A nanobody against the N-terminal part of L-threonine dehydrogenase

The starting design is a nanobody of 123 residues that sits with its CDR3 along a strand of the target and its CDR2 against a helix. The target is the N-terminal part of an L-threonine dehydrogenase from Bacilli. Nothing here is measured: structures and binding effects are all computed.

Target sequence: MHKVMVTGCLGQIGSELVTQLRAQNGVDSVIATDIRRPDHNETVESGPFEVLDVTDYDRMLKIATDYQVDTLIHLAALLSAVAEERP

Starting binder: QVQLQESGGGLVQPGGSLRLSCAASGDGFDEYSMGWYRQAPGHQRELVAVKISDDLTYYTESVKGRFTISRDNARKMVYLQMNSLKPEDTAVYYCNAQNLVIRLDNLRGDDYWGQGTQVTVSS

The predicted pose of the binder on its target:
């Protein structure tokens, strides 16, 4: 089974894509991550989730090792692309 | 490194259609997730559509069912078909290439933008 880590999973884009990926490939194929953990959220509750600040490289590697992930879907970069347009 | 050039913008009446094109040149086109963003005056630039991988495509809610992103890897082209256009779709549209699907043994963070093409939807 190919497993992916998704960053920024609680945003509008991330929540939709995690749901889509889990439906396509199975709940356990996606490790959803975000800097926040809300109390009630379908993405957090529907499968594997970890709190991650994407600047914390050591924690990112630990999550990837623990869940046997080889691929990152870096949706936090989409949020950064919007922010980079604003000087 | 990739360079992006948008075309196909213009003035169109509500309900009309336009097809935007983005021509890529340079190396590595196949490695990028390709997307379209837009920015209206007084607003932040927002994501319209992104083809994250061959099997993963996202559209912002306001364009679902009306806009379609596609890519032609052989010709290094990306398209945005825009149907049922509304005045709210008026904006400068930007083509974007990013590393969104990243192998953990080869981390990359490239981000490239075109110059933009104006779409105006007006009666």
């Amino acid at each position: 089974m190919h497993k992916v880590m998704v960053t920024g999973c609680l945003g509008q884009i991330g929540s939709e894509l995690v749901t889509q990926l889990r439906a396509q490939n199975g709940v356990d194929s996606v490790i959803a991550t975000d800097i926040r953990r809300p109390d009630h959220n379908e993405t957090v509750e529907s499968g594997p989730f970890e709190v991650l600040d994407v600047t914390d490289y050591d924690r990112m590697l630990k999550i990837a090792t623990d869940y046997q992930v080889d691929t990152l879907i870096h949706l936090a970069a989409l949020l950064s692309a919007v922010a980079e347009e604003r000087p | 490194q990739v360079q992006l050039q948008e075309s196909g913008g213009g003035l169109v009446q509500p309900g009309g259609s336009l097809r935007l094109s983005c021509a890529a040149s340079g190396d590595g086109f196949d490695e990028y997730s390709m997307g379209w963003y837009r920015q209206a005056p007084g607003h932040q630039r927002e994501l319209v559509a992104v083809k994250i991988s061959d099997d993963l495509t996202y559209y912002t809610e306001s364009v679902k069912g009306r806009f379609t992103i596609s890519r032609d890897n052989a010709r290094k082209m990306v398209y945005l078909q825009m149907n049922s256009l509304k005045p709210e779709d008026t904006a400068v549209y930007y083509c974007n290439a990013q590393n969104l699907v990243i192998r953990l043994d080869n981390l990359r963070g490239d981000d490239y933008w075109g110059q933009g093409t104006q779409v105006t939807v007006s009666s």

Numbering runs sequentially along each chain, without an antibody scheme. In CDR3, Leu100, Ile102 and Leu104 make backbone hydrogen bonds with the target's His74, Leu72 and Asp70, respectively. In CDR2, Ile52, Leu56 and Tyr58 gather around target Leu17. From the framework, Arg45 and Lys64 form salt bridges with target Glu85 and Glu16. Each mutant is made from the best design so far, the incumbent, and compared with it.

1. The binder is altered by changing arginine 103 to isoleucine, and its predicted grip is greatly loosened. This CDR3 arginine only grazes target His2, Asp70 and Thr71, yet the mutant cannot be placed reliably on the target. Such faint contacts do not explain so large a loss.

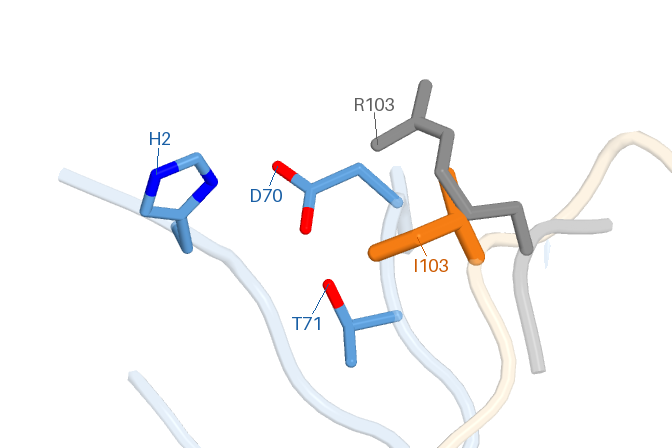
Binder arginine 103 (gray) to isoleucine (orange), with target His2, Asp70 and Thr71 in blue. Each close-up shows one of several predicted models, with close polar atoms joined by dashes; only those that persist from model to model count as bonds in the text.

2. Predicted binding after changing leucine 104 to glycine is weaker. The leucine rests against target Val69 and Asp70, in the loop leading into the strand, and with glycine no dependable arrangement emerges. Removing the side chain probably costs packing and frees a backbone that has a hydrogen bond to hold.

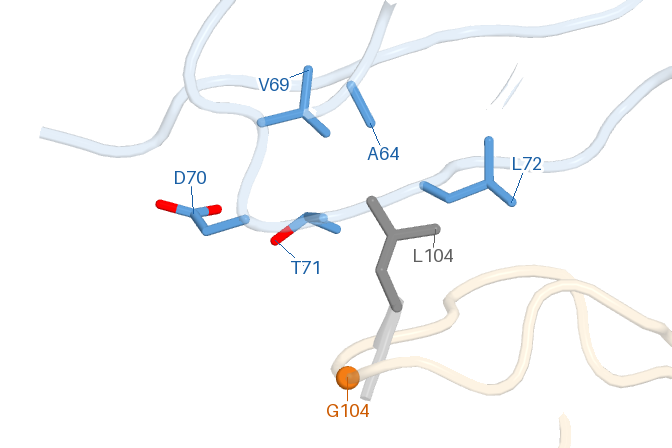
Binder leucine 104 to glycine, with target Ala64, Val69 and Asp70.

3. Next to the incumbent, the mutant combining leucine 107 to isoleucine with aspartate 111 to glutamate is predicted to bind about equally well. Both sites are in CDR3. Position 107 gives up its contact with target Tyr57, while position 111 still holds a negative charge near target Glu84. Neither replacement is kept.

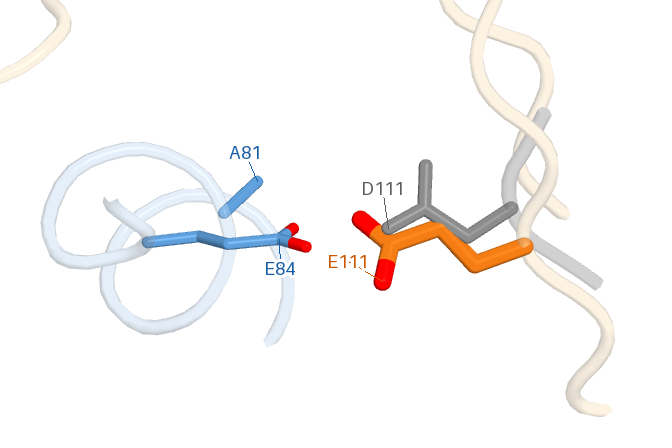
Binder aspartate 111 to glutamate, with target Ala81 and Glu84.

4. Changing leucine 100 to phenylalanine is expected to impair binding severely. The leucine lies against target Leu78 while its backbone pairs with target His74, and the mutant has no trustworthy binding position. A rigid aromatic ring may not fit where the two backbones come so close.

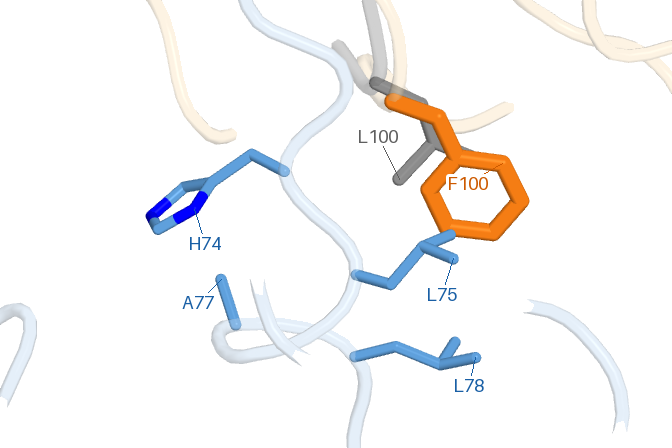
Binder leucine 100 to phenylalanine, with target His74, Leu75, Ala77 and Leu78.

5. With tyrosine 58 changed to phenylalanine, the binder is a predicted hit comparable to the incumbent. Either ring covers Ile13, Glu16 and Leu17 on the target helix, although the mutant loses the contact between binder Ile52 and target Leu17. The hydroxyl appears to add little, and the incumbent stays.

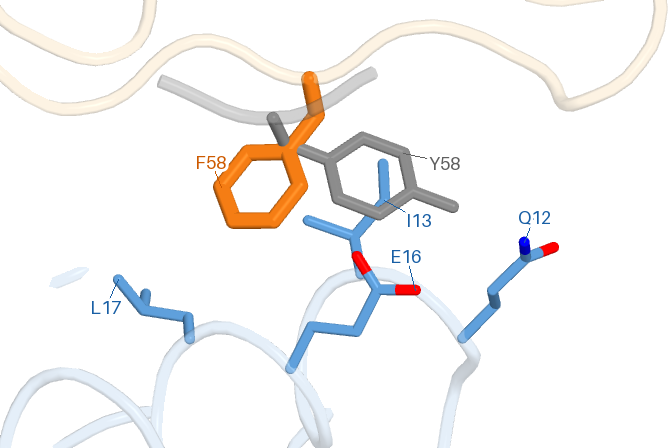
Binder tyrosine 58 to phenylalanine, with target Gln12, Ile13, Glu16 and Leu17.

6. In the model, changing isoleucine 102 to tyrosine renders the binder far less sticky toward the target. The isoleucine occupies the middle of the paired stretch, against target Leu72 and His74. With tyrosine the placement becomes uncertain, perhaps because a broad ring with a polar tip cannot settle between those side chains.

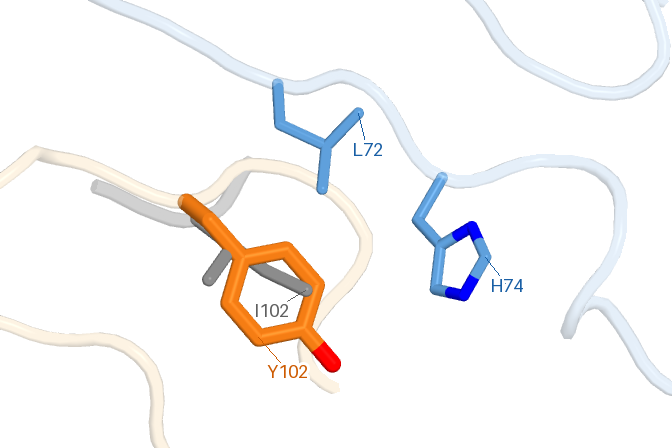
Binder isoleucine 102 to tyrosine, with target Leu72 and His74.

7. The binder is altered by changing leucine 104 to asparagine, which loosens its computed grip. The leucine's fit against target Val69 and Asp70 gives way to a poorly defined complex. Asparagine is close to leucine in size but polar, which suggests that this site needs hydrophobic surface as well as volume.

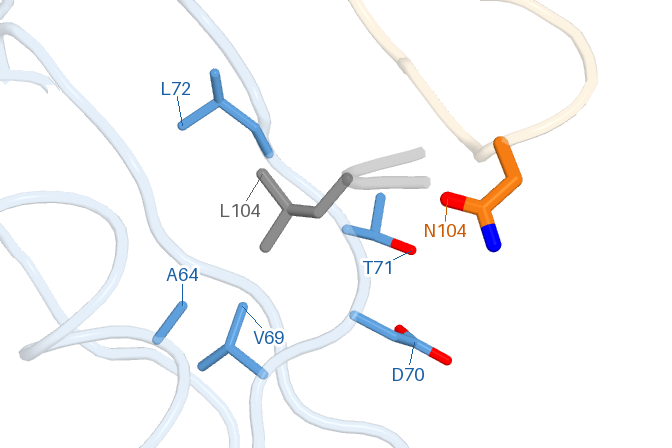
Binder leucine 104 to asparagine, laid onto the earlier design's pose, with target Ala64, Val69 and Asp70.

8. After two CDR2 replacements, aspartate 55 to arginine and tyrosine 58 to leucine, modelled binding is weaker. The aspartate brushes target Gln20 and Gln24, whereas the arginine finds no lasting partner. The leucine keeps target Ile13 but loses Glu16 and Leu17, and elsewhere binder Asp111 is no longer close to target Glu84. Reduced coverage of the helix is a plausible cause, but the two replacements cannot be separated.

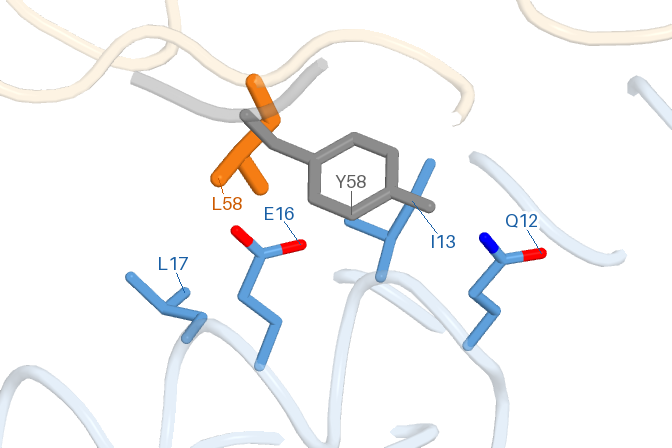
Binder tyrosine 58 to leucine, with target Gln12, Ile13, Glu16 and Leu17.

9. Next to the incumbent, the leucine 100 to alanine mutant is predicted to bind far worse. No reliable complex forms in the model, and a methyl group is probably too short to reach target Leu78 as leucine does. Since phenylalanine also fares badly, this position seems selective for size and shape.

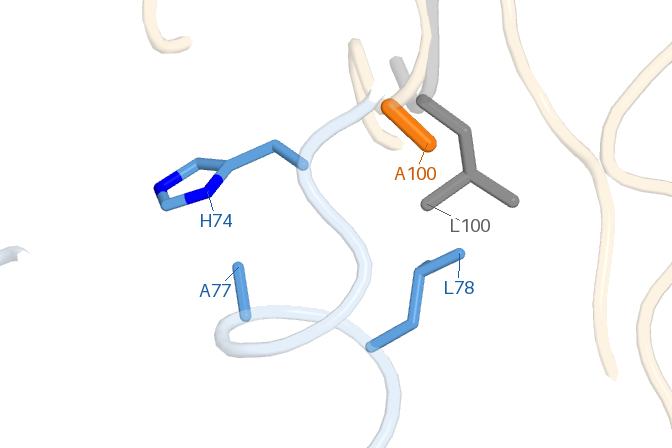
Binder leucine 100 to alanine, with target His74, Ala77 and Leu78.

10. Changing valine 101 to alanine is expected to impair binding. This CDR3 valine makes only glancing contact with target Thr71 and Leu72, yet the mutant's position is uncertain. Valine branches at its beta carbon and favors an extended backbone, so it may help its neighbours pair with the target strand.

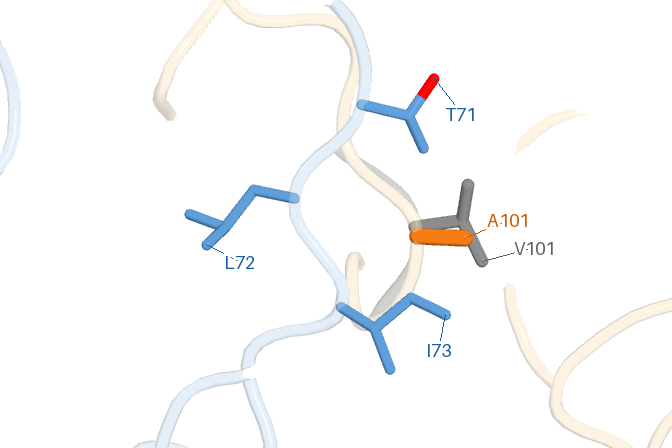
Binder valine 101 to alanine, with target Thr71, Leu72 and Ile73.

11. With aspartate 111 changed to isoleucine, the binder is computed to be a hit on a par with the incumbent. The like charge near target Glu84 disappears, but the isoleucine makes no consistent contact in its place. That repulsion apparently costs little, and the starting design remains the incumbent.

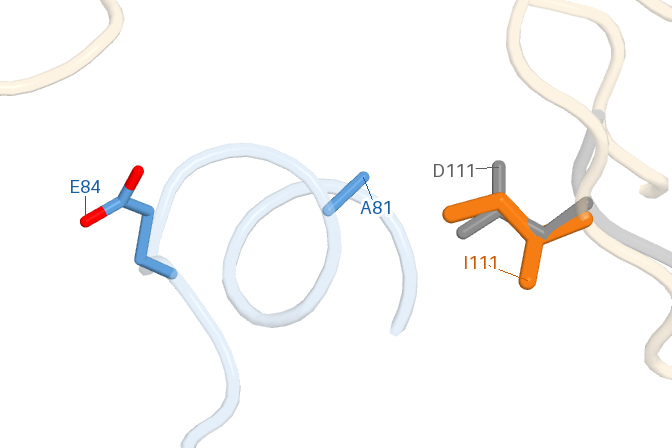
Binder aspartate 111 to isoleucine, with target Ala81 and Glu84.

12. In the prediction, changing isoleucine 52 to proline leaves the binder much less sticky toward the target. The isoleucine leans on target Leu17, while the mutant finds no convincing seat. Proline restricts the backbone and lacks an amide hydrogen, so it may distort CDR2 as well as sacrifice packing.

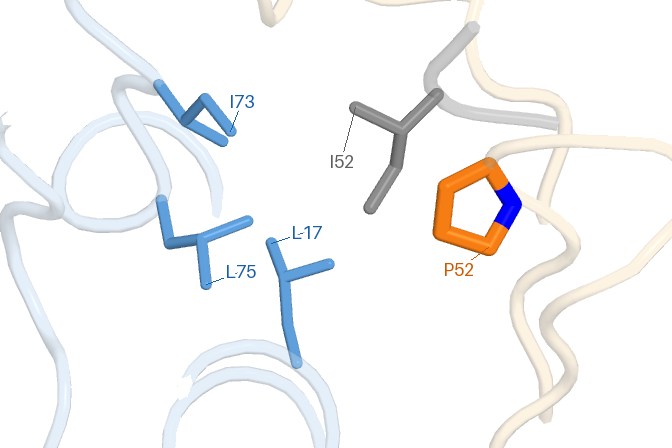
Binder isoleucine 52 to proline, with target Leu17, Ile73 and Leu75.

13. The binder is altered by changing leucine 104 to isoleucine, and its predicted grip is thereby tightened. Isoleucine keeps the contacts with target Val69 and Asp70, including the backbone hydrogen bond, and adds target Ala64 and Thr71. Unlike glycine or asparagine, it preserves hydrophobic bulk, and its earlier branch seems to suit this corner better. This mutant becomes the incumbent.

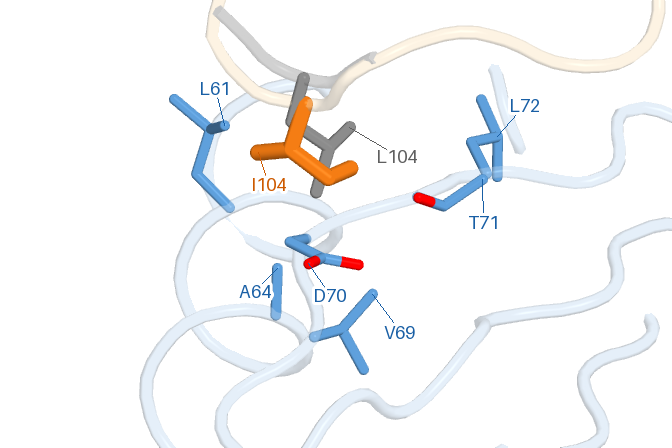
Binder leucine 104 to isoleucine, with target Ala64, Val69, Asp70 and Thr71.

14. After two CDR3 replacements, glutamine 98 to lysine and isoleucine 102 to methionine, computed binding is stronger. Position 98 trades a hydrogen bond to the backbone of target Ala77 for packing against target Leu78. Methionine retains the backbone bond to target Leu72 and the contacts with Leu72 and His74, perhaps flexing where tyrosine cannot. Binder Leu107 gains target Leu72, while binder Leu56, Tyr58 and Ile104 lose target Gln20, Glu16 and Thr71, respectively. Neither replacement can take the credit alone, and both are carried forward.

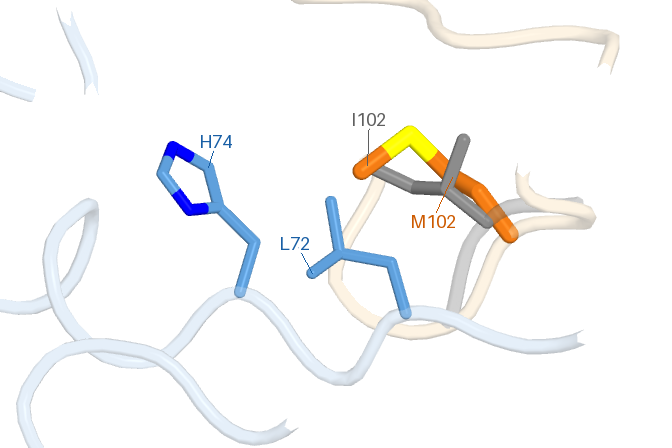
Binder isoleucine 102 to methionine, with target Leu72 and His74.

15. Next to the incumbent, the leucine 56 to phenylalanine mutant is predicted to bind better. At this stage the CDR2 leucine rests only on target Leu17, whereas the ring spans Glu16, Leu17 and Gln20. The backbone of binder Asp55 also gains a hydrogen bond to target Gln20. The broader side chain probably helps by covering a full turn of the helix, and it joins the incumbent.

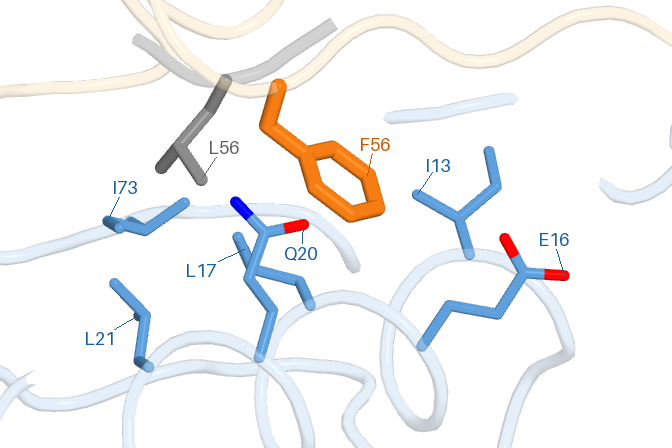
Binder leucine 56 to phenylalanine, with target Glu16, Leu17 and Gln20.

16. Changing methionine 102 to leucine is expected to impair binding. The backbone bond to target Leu72 survives, but the side chain, which in this incumbent lies against target His74, shifts onto Leu72. Binder Val101 also loses its contact with target Ile73. Methionine's longer, unbranched chain may lie more comfortably along the strand, and it is retained.

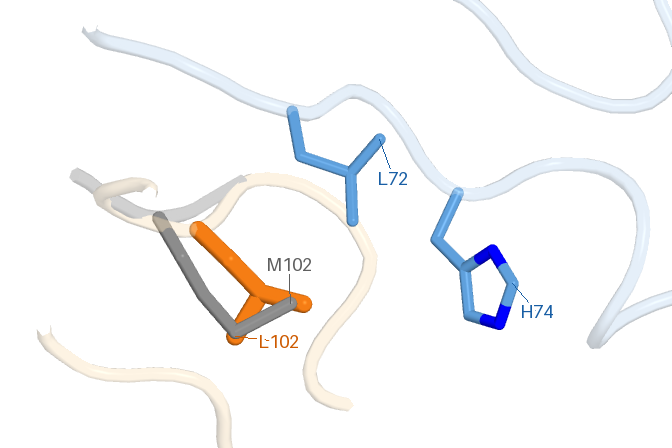
Binder methionine 102 to leucine, with target Leu72 and His74.

17. With tyrosine 58 changed to phenylalanine in this newer background, the binder is a predicted hit comparable to the incumbent. Tyrosine now contacts target Gln12 and Ile13, and phenylalanine keeps both and adds Glu16, with no clear benefit. Again the hydroxyl seems dispensable, and the incumbent is unchanged.

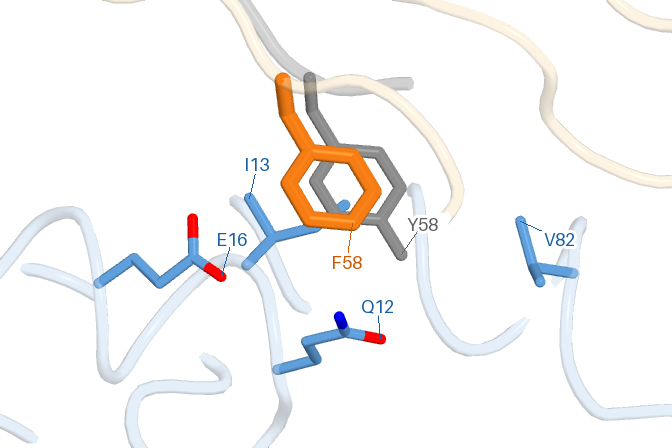
Binder tyrosine 58 to phenylalanine, with target Gln12, Ile13, Glu16 and Val82.

The best design overall is mutant 15, predicted to bind far better than the start. It carries leucine 56 to phenylalanine, glutamine 98 to lysine, isoleucine 102 to methionine and leucine 104 to isoleucine.

Final binder: QVQLQESGGGLVQPGGSLRLSCAASGDGFDEYSMGWYRQAPGHQRELVAVKISDDFTYYTESVKGRFTISRDNARKMVYLQMNSLKPEDTAVYYCNAKNLVMRIDNLRGDDYWGQGTQVTVSS

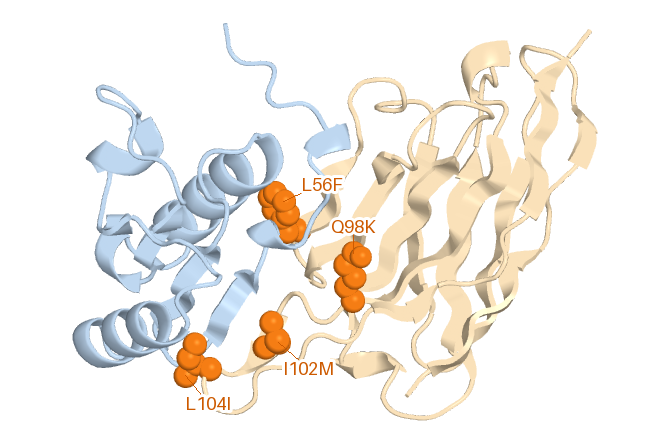
The final complex, with the target pale blue, the binder pale orange and the side chains that differ from the start as orange spheres.

For this target, the predictions favor an extended CDR3 that pairs its backbone with target Asp70, Leu72 and His74 and carries closely fitted hydrophobic side chains. On the binder, that means leucine at 100, valine at 101, isoleucine at 104 and methionine at 102, whose advantage over isoleucine is seen only together with lysine at 98. Against the target helix they favor aromatic rings in CDR2, phenylalanine at 56 and either tyrosine or phenylalanine at 58. Binder Ile52 is also retained, and ends up against target Leu75.

Binder position 111 appears tolerant. Elsewhere on the binder, the predictions argue against aromatic rings at 100 or 102, shrinking 100, 101 or 104, a polar residue at 104, leucine at 102, proline at 52 and isoleucine in place of Arg103, however lightly that arginine touches the target.